Fitting an antibody to a mixed nonpolar and acidic surface on a UPF0102 protein

How does an antibody cover a surface that is greasy in one place and charged right beside it? Nonpolar groups gain from leaving water, while charged groups pay for burial unless they find a partner. This site on the UPF0102 protein HCG48_11590, from Cyanophyceae, has both: a helical patch around W96 and L103, the acidic residues D108 and D111, and loops bearing P62, Y112 and P113.

Target sequence: MSHPPPSGDFPAPRNADPGRAGEDLIARYLHAKGWQILHRRWRCRWGEIDVIALDPTGGTLPTPTLAFVEVKTRNRRSWDAGGLLALTPKKQAKLWKAAGLFLGQFPDFADYPCRFDLALVVREGTTLAIADYLPSAFEQ

The binder is an antibody Fv, and it starts as: VH: QVQLVQSGAEVKKPGSSVKVSCKASGGSFINLGDHWVRQAPGQGLEWIGRIRLEFGVTNYNQKFKGRATITADKSTSTAYMELSSLRSEDTAVYYCAREVIIDESHRFYWGQGTLVTVSS VL: QIQLTQSPSSLSASVGDRVTITCSASSSVSYIYWYQQKPGKAPKAWIYYTSRLQSGVPSRFSGSGSGTDYTLTISSLQPEDFATYYCQQFLYVPRTFGGGTKVEIK

Backbone model:
Amino acid sequence: MSHPPPSGDFPAPRNADPGRAGEDLIARYLHAKGWQILHRRWRCRWGEIDVIALDPTGGTLPTPTLAFVEVKTRNRRSWDAGGLLALTPKKQAKLWKAAGLFLGQFPDFADYPCRFDLALVVREGTTLAIADYLPSAFEQ
Amino acid sequence: QVQLVQSGAEVKKPGSSVKVSCKASGGSFINLGDHWVRQAPGQGLEWIGRIRLEFGVTNYNQKFKGRATITADKSTSTAYMELSSLRSEDTAVYYCAREVIIDESHRFYWGQGTLVTVSS
Amino acid sequence: QIQLTQSPSSLSASVGDRVTITCSASSSVSYIYWYQQKPGKAPKAWIYYTSRLQSGVPSRFSGSGSGTDYTLTISSLQPEDFATYYCQQFLYVPRTFGGGTKVEIK
């Protein structure tokens, strides 16, 4: 099985939160694709949005699109067992409410179409790789 | 295909309030916002504010902070703009407008306008 | 707040003329919308995202520009084109309009 390219955070191990390492990888990946990273771990009363970015291409939309990205990092065994890939309805509701607070706090971004994306990261030992990136993981 | 129909003209006294309604018909796939814009006689266009209905988020032009209130009723597909503490310089045609994306195309629909006259 | 300055404020032109309207922003904006308004009527969306024509807008209309400087051009003016044209920026709140350009038939 081919080894994915190393992320920018490896091979030097970090002693920080393992979820942060997956989020760092996703942010670097999106930035390399030309996306503008607006916020990392943006907190509000409804929780935390892992990455907020502006997708300049919009994907299938005709305009730049604001992406609220949830990052899930799992070890290889969990992914091989077919672990839960979808966001729960409760988590979806929290993300929706958090996005609303973001638009209220940052009105200059409030007129973009909004999209909720899911990034899947697999951990094997000290190595992280992007398993999948699912744009529009649930409907807005 | 989206049609916006506004409530009728109103004559108001200084110090009172007005509430203008805007009922939408027709479908839209992605609603980017319901905007309110006014135009005083012989003047240009002035943005009052916008509500993102699906998020429940409202932003205002700071000029109208504390006087303008934008709301919406999803069950009747109707947006409202209320302006309080009216003065003669508030005399204008008030427009609602809806920005949408339909079939990967951008659309911006306007209501017919509501004349609000403020006079003693 | 972003100020949009339209030039000219009014113009008179003959049917068939090429007409150019400018919209200058006080600081860089990403895109400009254009609206057409006829007397006694609501504005109509005309051009979005600087250069994209709304459905039903004749191909004699075009939009261009970037940064602070934007234009709307009518390649061959027709009688139905006399109206006031407004630009609008949508990058910053409050969303602001230009002062308008009134196009009259000579």

Binder residues carry H: for the heavy chain or L: for the light chain, and target residues have no prefix. Numbering is sequential along each chain. Each variant is built on, and compared with, the best design so far, called the baseline. All structures and binding effects here are computed predictions, not measurements.

The first variant is H:I101L/H:E104N. Its predicted effect on affinity is strongly detrimental. Both positions lie in CDR-H3, where H:I101 rests against P62 and P113 and H:E104 only grazes T60 and P62. The variant cannot be placed reliably on the target. Leucine branches differently from isoleucine and may fit the prolines poorly, but this pair does not separate the two changes.

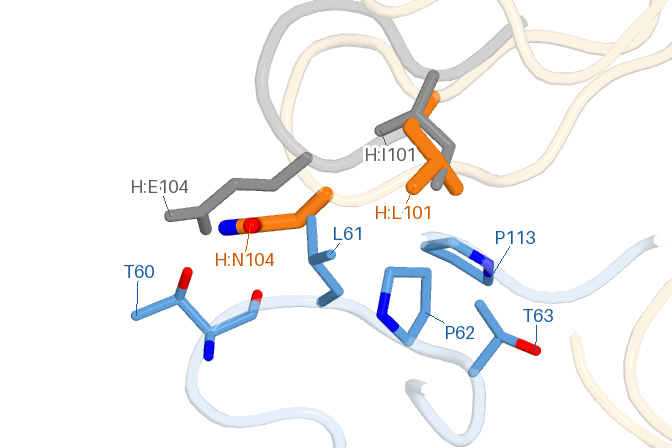
H:I101L/H:E104N near target T60, P62 and P113, with old side chains in gray, new ones in orange and target residues in blue. Each close-up shows one of several predicted models, with close polar atoms joined by dashes; the text goes by what most predictions agree on, which may be fewer bonds.

According to the structural model, H:R50W greatly decreases binding. In the baseline, this CDR-H2 arginine lies against A110 and forms a salt bridge with D111. With tryptophan, no dependable binding arrangement emerges. The charge is gone, but the greater difficulty may be fitting a broad, rigid ring where a flexible side chain sits.

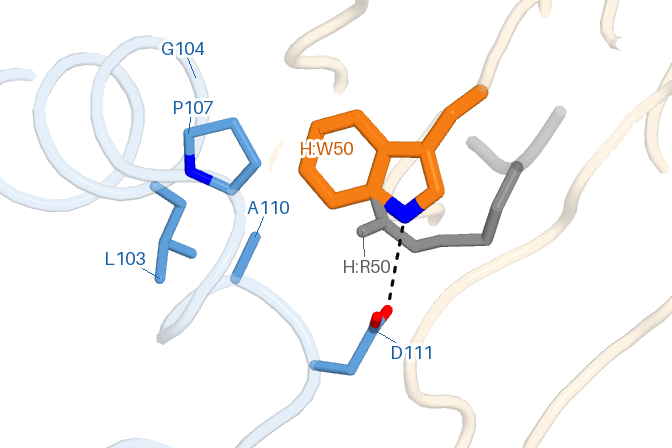
H:R50W beside target P107, A110 and D111.

The L:Y92S variant's predicted grip on the target is tighter than before. The CDR-L3 tyrosine presses against D108, whereas serine barely reaches it, and neighboring L:V93 loses its backbone hydrogen bond to D108. Lost contacts do not explain a gain, though a small polar side chain may leave the aspartate less crowded and better hydrated. This variant becomes the baseline.

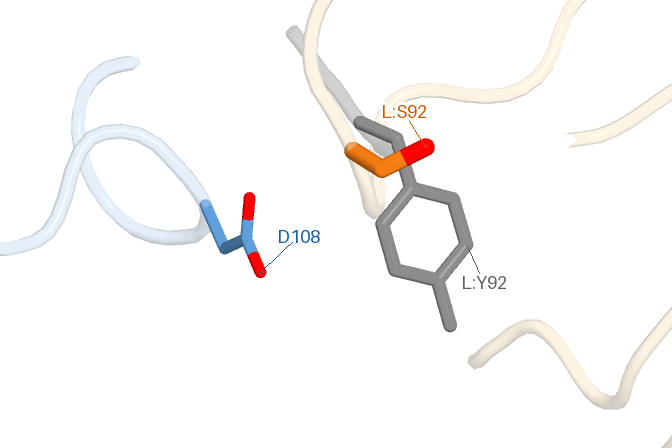
L:Y92S next to target D108.

Following L:Y31L/L:R95Q, the modeled complex shows severely impaired binding. In the baseline, L:Y31 in CDR-L1 leans on Y112, while L:R95 in CDR-L3 forms a salt bridge with D111 and a hydrogen bond to the P107 backbone. The variant's placement is too uncertain to read new contacts. Leucine lacks the aromatic ring and glutamine lacks the charge, and either loss could contribute.

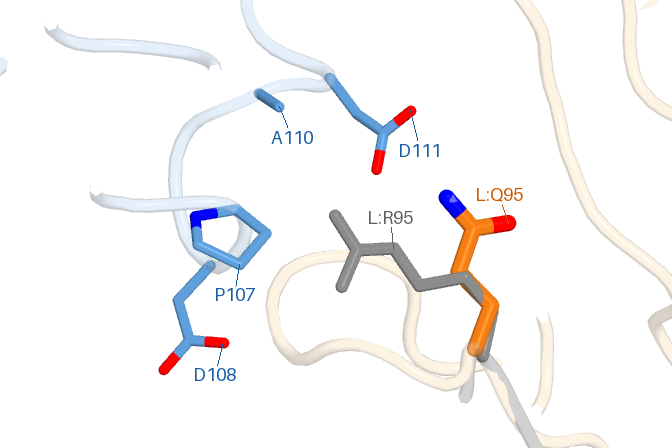
L:R95Q near target P107 and D111, with the variant laid onto the earlier design's pose.

Binding is next computed for H:I101W, which hurts it badly. The isoleucine nestles among L61, P62 and P113, and the tryptophan version finds no convincing position on the target. Since both side chains are hydrophobic, this single change suggests that size and shape matter against these rigid proline rings.

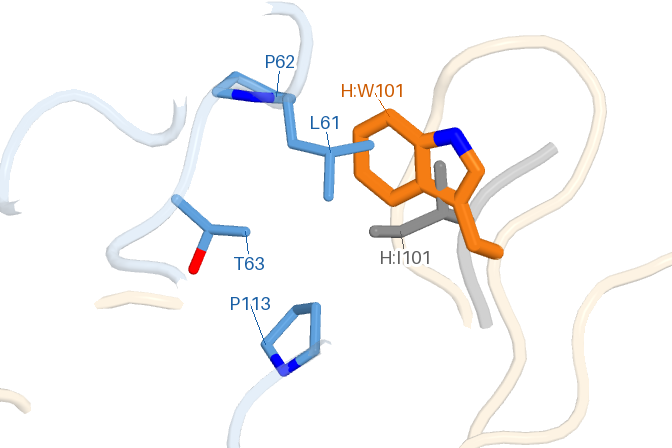
H:I101W among target L61, P62 and P113.

For H:E104N/L:L91S, the expected effect on affinity is beneficial. H:N104 skims T60 and P62 much as the glutamate does, and also brushes L61. In CDR-L3, L:S91 is as marginal a neighbor of D108 as the leucine it replaces. The contacts therefore explain little. Shedding a negative charge near an acidic site might help, as might removing a greasy group beside an aspartate. Both changes enter the baseline.

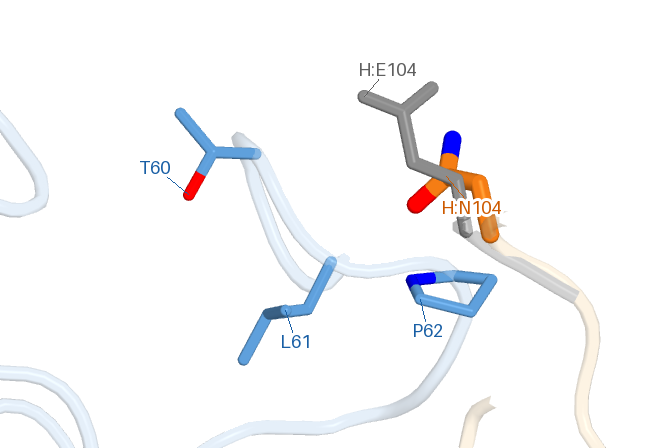
H:E104N alongside target T60, L61 and P62.

The structural model indicates that H:I30M/L:R52M/L:F90K leaves binding about the same. In CDR-H1, methionine adds a glancing contact with P113 to the one with L61. In CDR-L2, the hydrogen bonds from L:R52 to the P56 and P62 backbones give way to a light touch on P62. In CDR-L3, L:F90 rests on D111, while lysine only brushes D108 and D111. L:Y49 also loses contact with Y112. These losses are either cheap or offset, and the baseline stays.

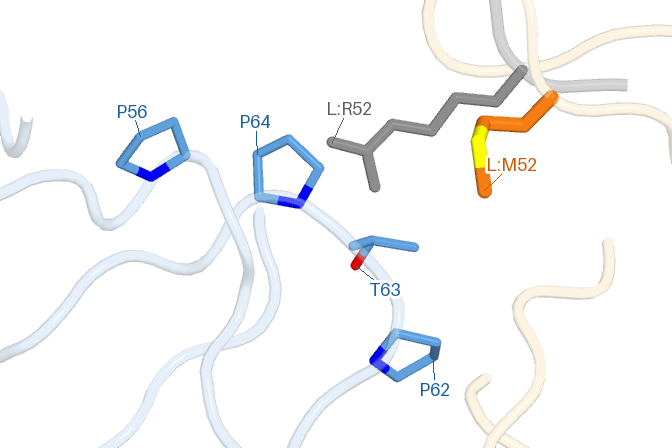
L:R52M near target P56, P62, T63 and P64.

The L:R52Y variant's modeled grip is neither appreciably tighter nor looser than before. Tyrosine gives up both backbone hydrogen bonds and makes no lasting contact in return. Those bonds apparently add little, perhaps because water serves the loop equally well. The change is not kept.

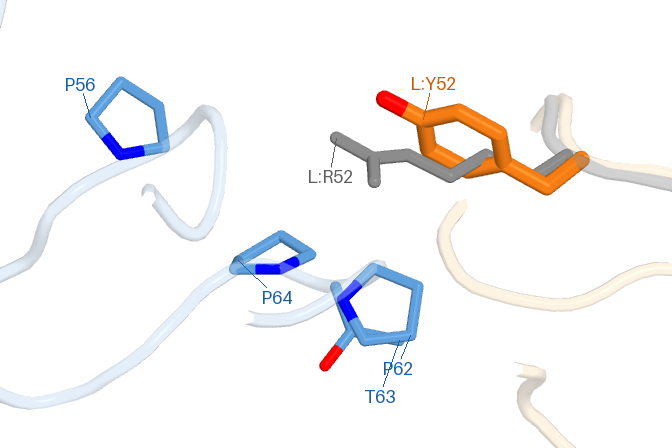
L:R52Y near target P56 and P62.

Following L:Y31I, the complex shows essentially unchanged predicted binding. Isoleucine takes over the tyrosine's contact with Y112. Elsewhere, L:Y49 loses Y112 and L:R95 gains a hydrogen bond to the D108 backbone. An aromatic ring seems optional here, although the baseline retains it.

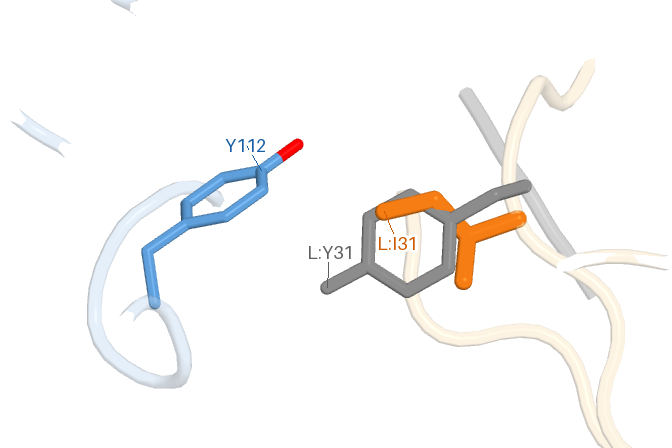
L:Y31I beside target Y112.

Modeling L:Y31D shows that it hurts binding. Unlike tyrosine, aspartate does not stay in touch with Y112. Three other contacts also disappear: H:V57 with G104, L:Y49 with Y112 and L:F90 with D111. A short, charged side chain is probably a poor partner for the target's ring, and the nearby acids may repel it.

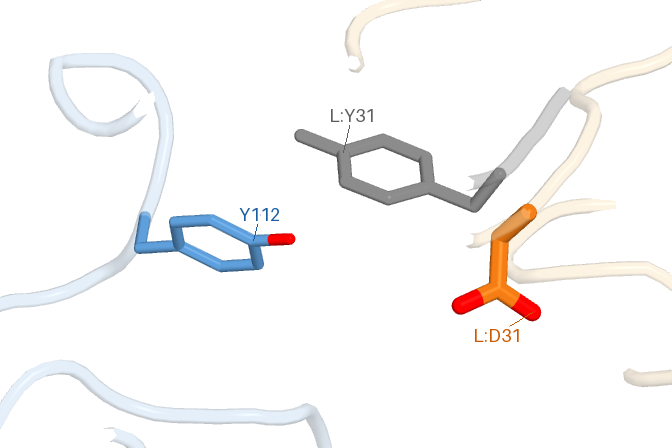
L:Y31D beside target Y112.

The computed effect of H:R52Y/L:Y31F on affinity is strongly detrimental. In the baseline, H:R52 in CDR-H2 donates hydrogen bonds to the backbone of A110 and Y112, and L:Y31 lies against Y112. The variant yields no trustworthy complex. Phenylalanine removes only a hydroxyl at a position that tolerates isoleucine, so the lost arginine is the likelier cause, though it is not tested alone.

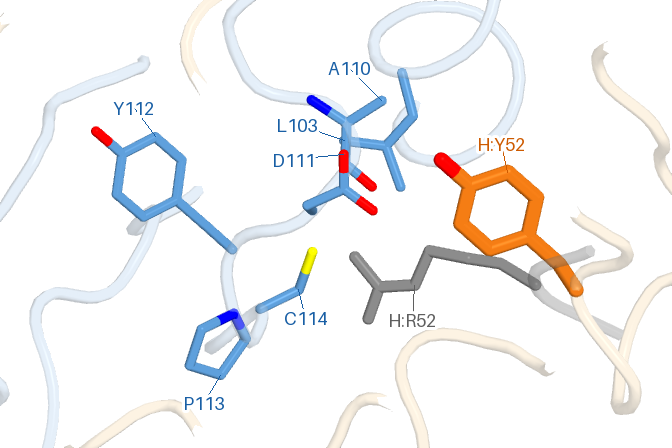
H:R52Y near target A110 and Y112, with the variant laid onto the earlier design's pose.

According to the model, H:R50G/L:Y48V/L:R52L leaves binding largely unaffected. Glycine forfeits the salt bridge to D111. Valine at framework position L:48 loses the tyrosine's contact with T63, while leucine at L:52 settles against T63 in place of the arginine's backbone bonds. H:F55 gains F116, and H:I101 loses P113. The H:R50 salt bridge is thus dispensable in this combination, which points to bulk as the trouble with H:R50W, although compensation is possible. The baseline stands.

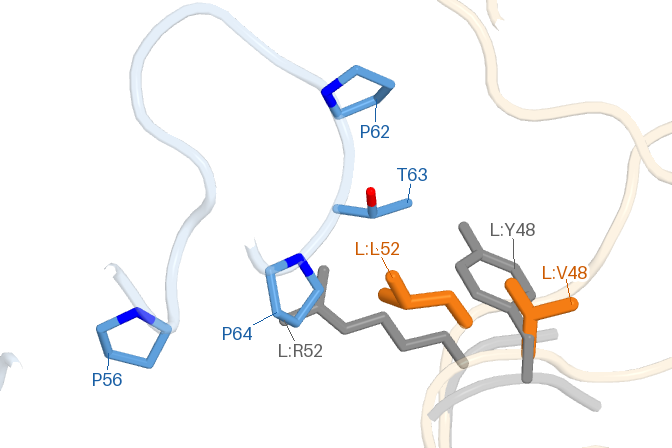
L:R52L and L:Y48V near target P56, P62, T63 and P64.

The H:H106N/L:S91K variant's expected grip is about as tight as before. In CDR-H3, histidine sits against T63, whereas asparagine only grazes P62 and T63. Lysine at L:91 scarcely meets D108, just like serine, so its charge brings no salt bridge. Contacts of H:V57 with G104, H:I101 with L61 and L:Y48 with T63 drop away. Neither change is carried forward.

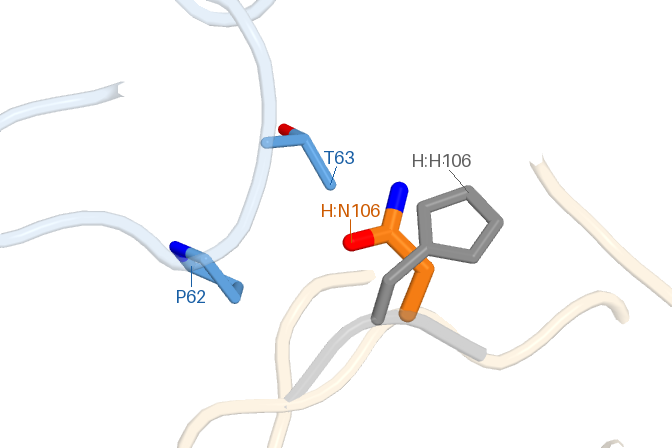
H:H106N next to target P62 and T63.

Following H:V57L/H:E99L/H:N104G, the modeled complex shows improved binding. In CDR-H2, H:V57 contacts G100, L103 and G104, while leucine keeps only L103. In CDR-H3, H:99 lightly touches D111 both before and after, and glycine at H:104 retains only a faint contact with P62. H:I101 loses L61 and L:Y48 loses T63. The new bonds arise on the light chain: L:S30 and L:S91 both hydrogen-bond to D108, and L:S91 adds a backbone-to-backbone bond with it. Removing the glutamate near D111 may ease repulsion and let the antibody settle differently, but no single change can take the credit. All three are kept.

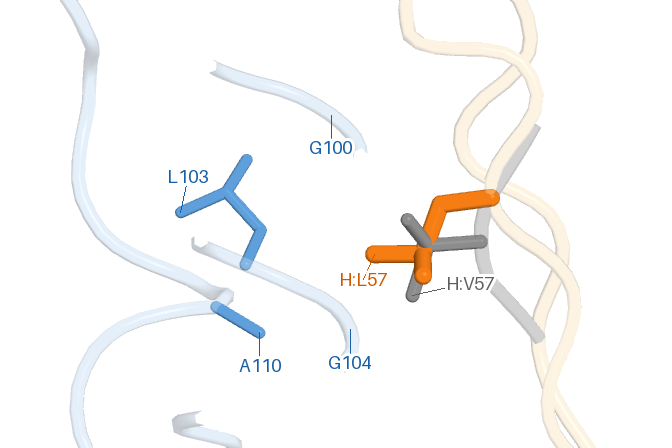
H:V57L beside target G100, L103 and G104.

That variant is the best of the series. It differs from the start by H:V57L/H:E99L/H:E104G/L:L91S/L:Y92S, is predicted to bind far better, and has a confidently modeled interface.

Final sequence: VH: QVQLVQSGAEVKKPGSSVKVSCKASGGSFINLGDHWVRQAPGQGLEWIGRIRLEFGLTNYNQKFKGRATITADKSTSTAYMELSSLRSEDTAVYYCARLVIIDGSHRFYWGQGTLVTVSS VL: QIQLTQSPSSLSASVGDRVTITCSASSSVSYIYWYQQKPGKAPKAWIYYTSRLQSGVPSRFSGSGSGTDYTLTISSLQPEDFATYYCQQFSSVPRTFGGGTKVEIK

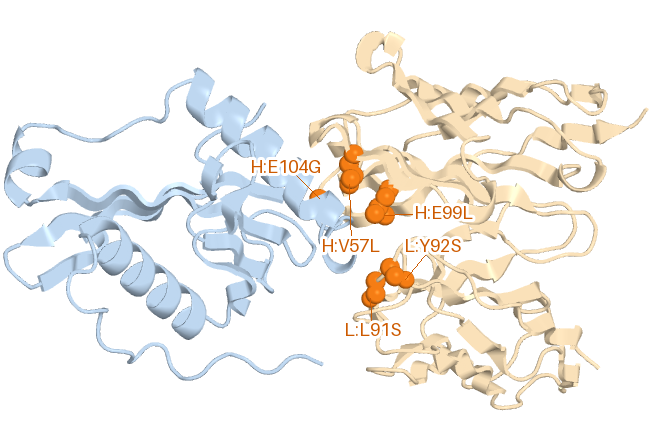
The whole final complex, with the target in pale blue, the binder in pale orange and side chains that differ from the start as orange spheres.

The predictions favor a binder that meets the target's nonpolar patches with well-fitted hydrophobic groups. H:F55, never varied here, covers W96, A99, G100, L103, C114 and F116, with H:L57 also on L103. The prolines P62 and P113 suit isoleucine at H:101, and Y112 accepts tyrosine or isoleucine at L:31.

Around the acidic stretch, they favor keeping arginine at H:52 for the target backbone and at L:95 for D111, although each is replaced only alongside another change. Small polar serines at L:91 and L:92 suit the neighborhood of D108, and the best design has uncharged residues at H:99 and H:104. L:52 is permissive despite its hydrogen bonds. The choices to avoid, on these predictions, are tryptophan at H:50 or H:101 and aspartate at L:31.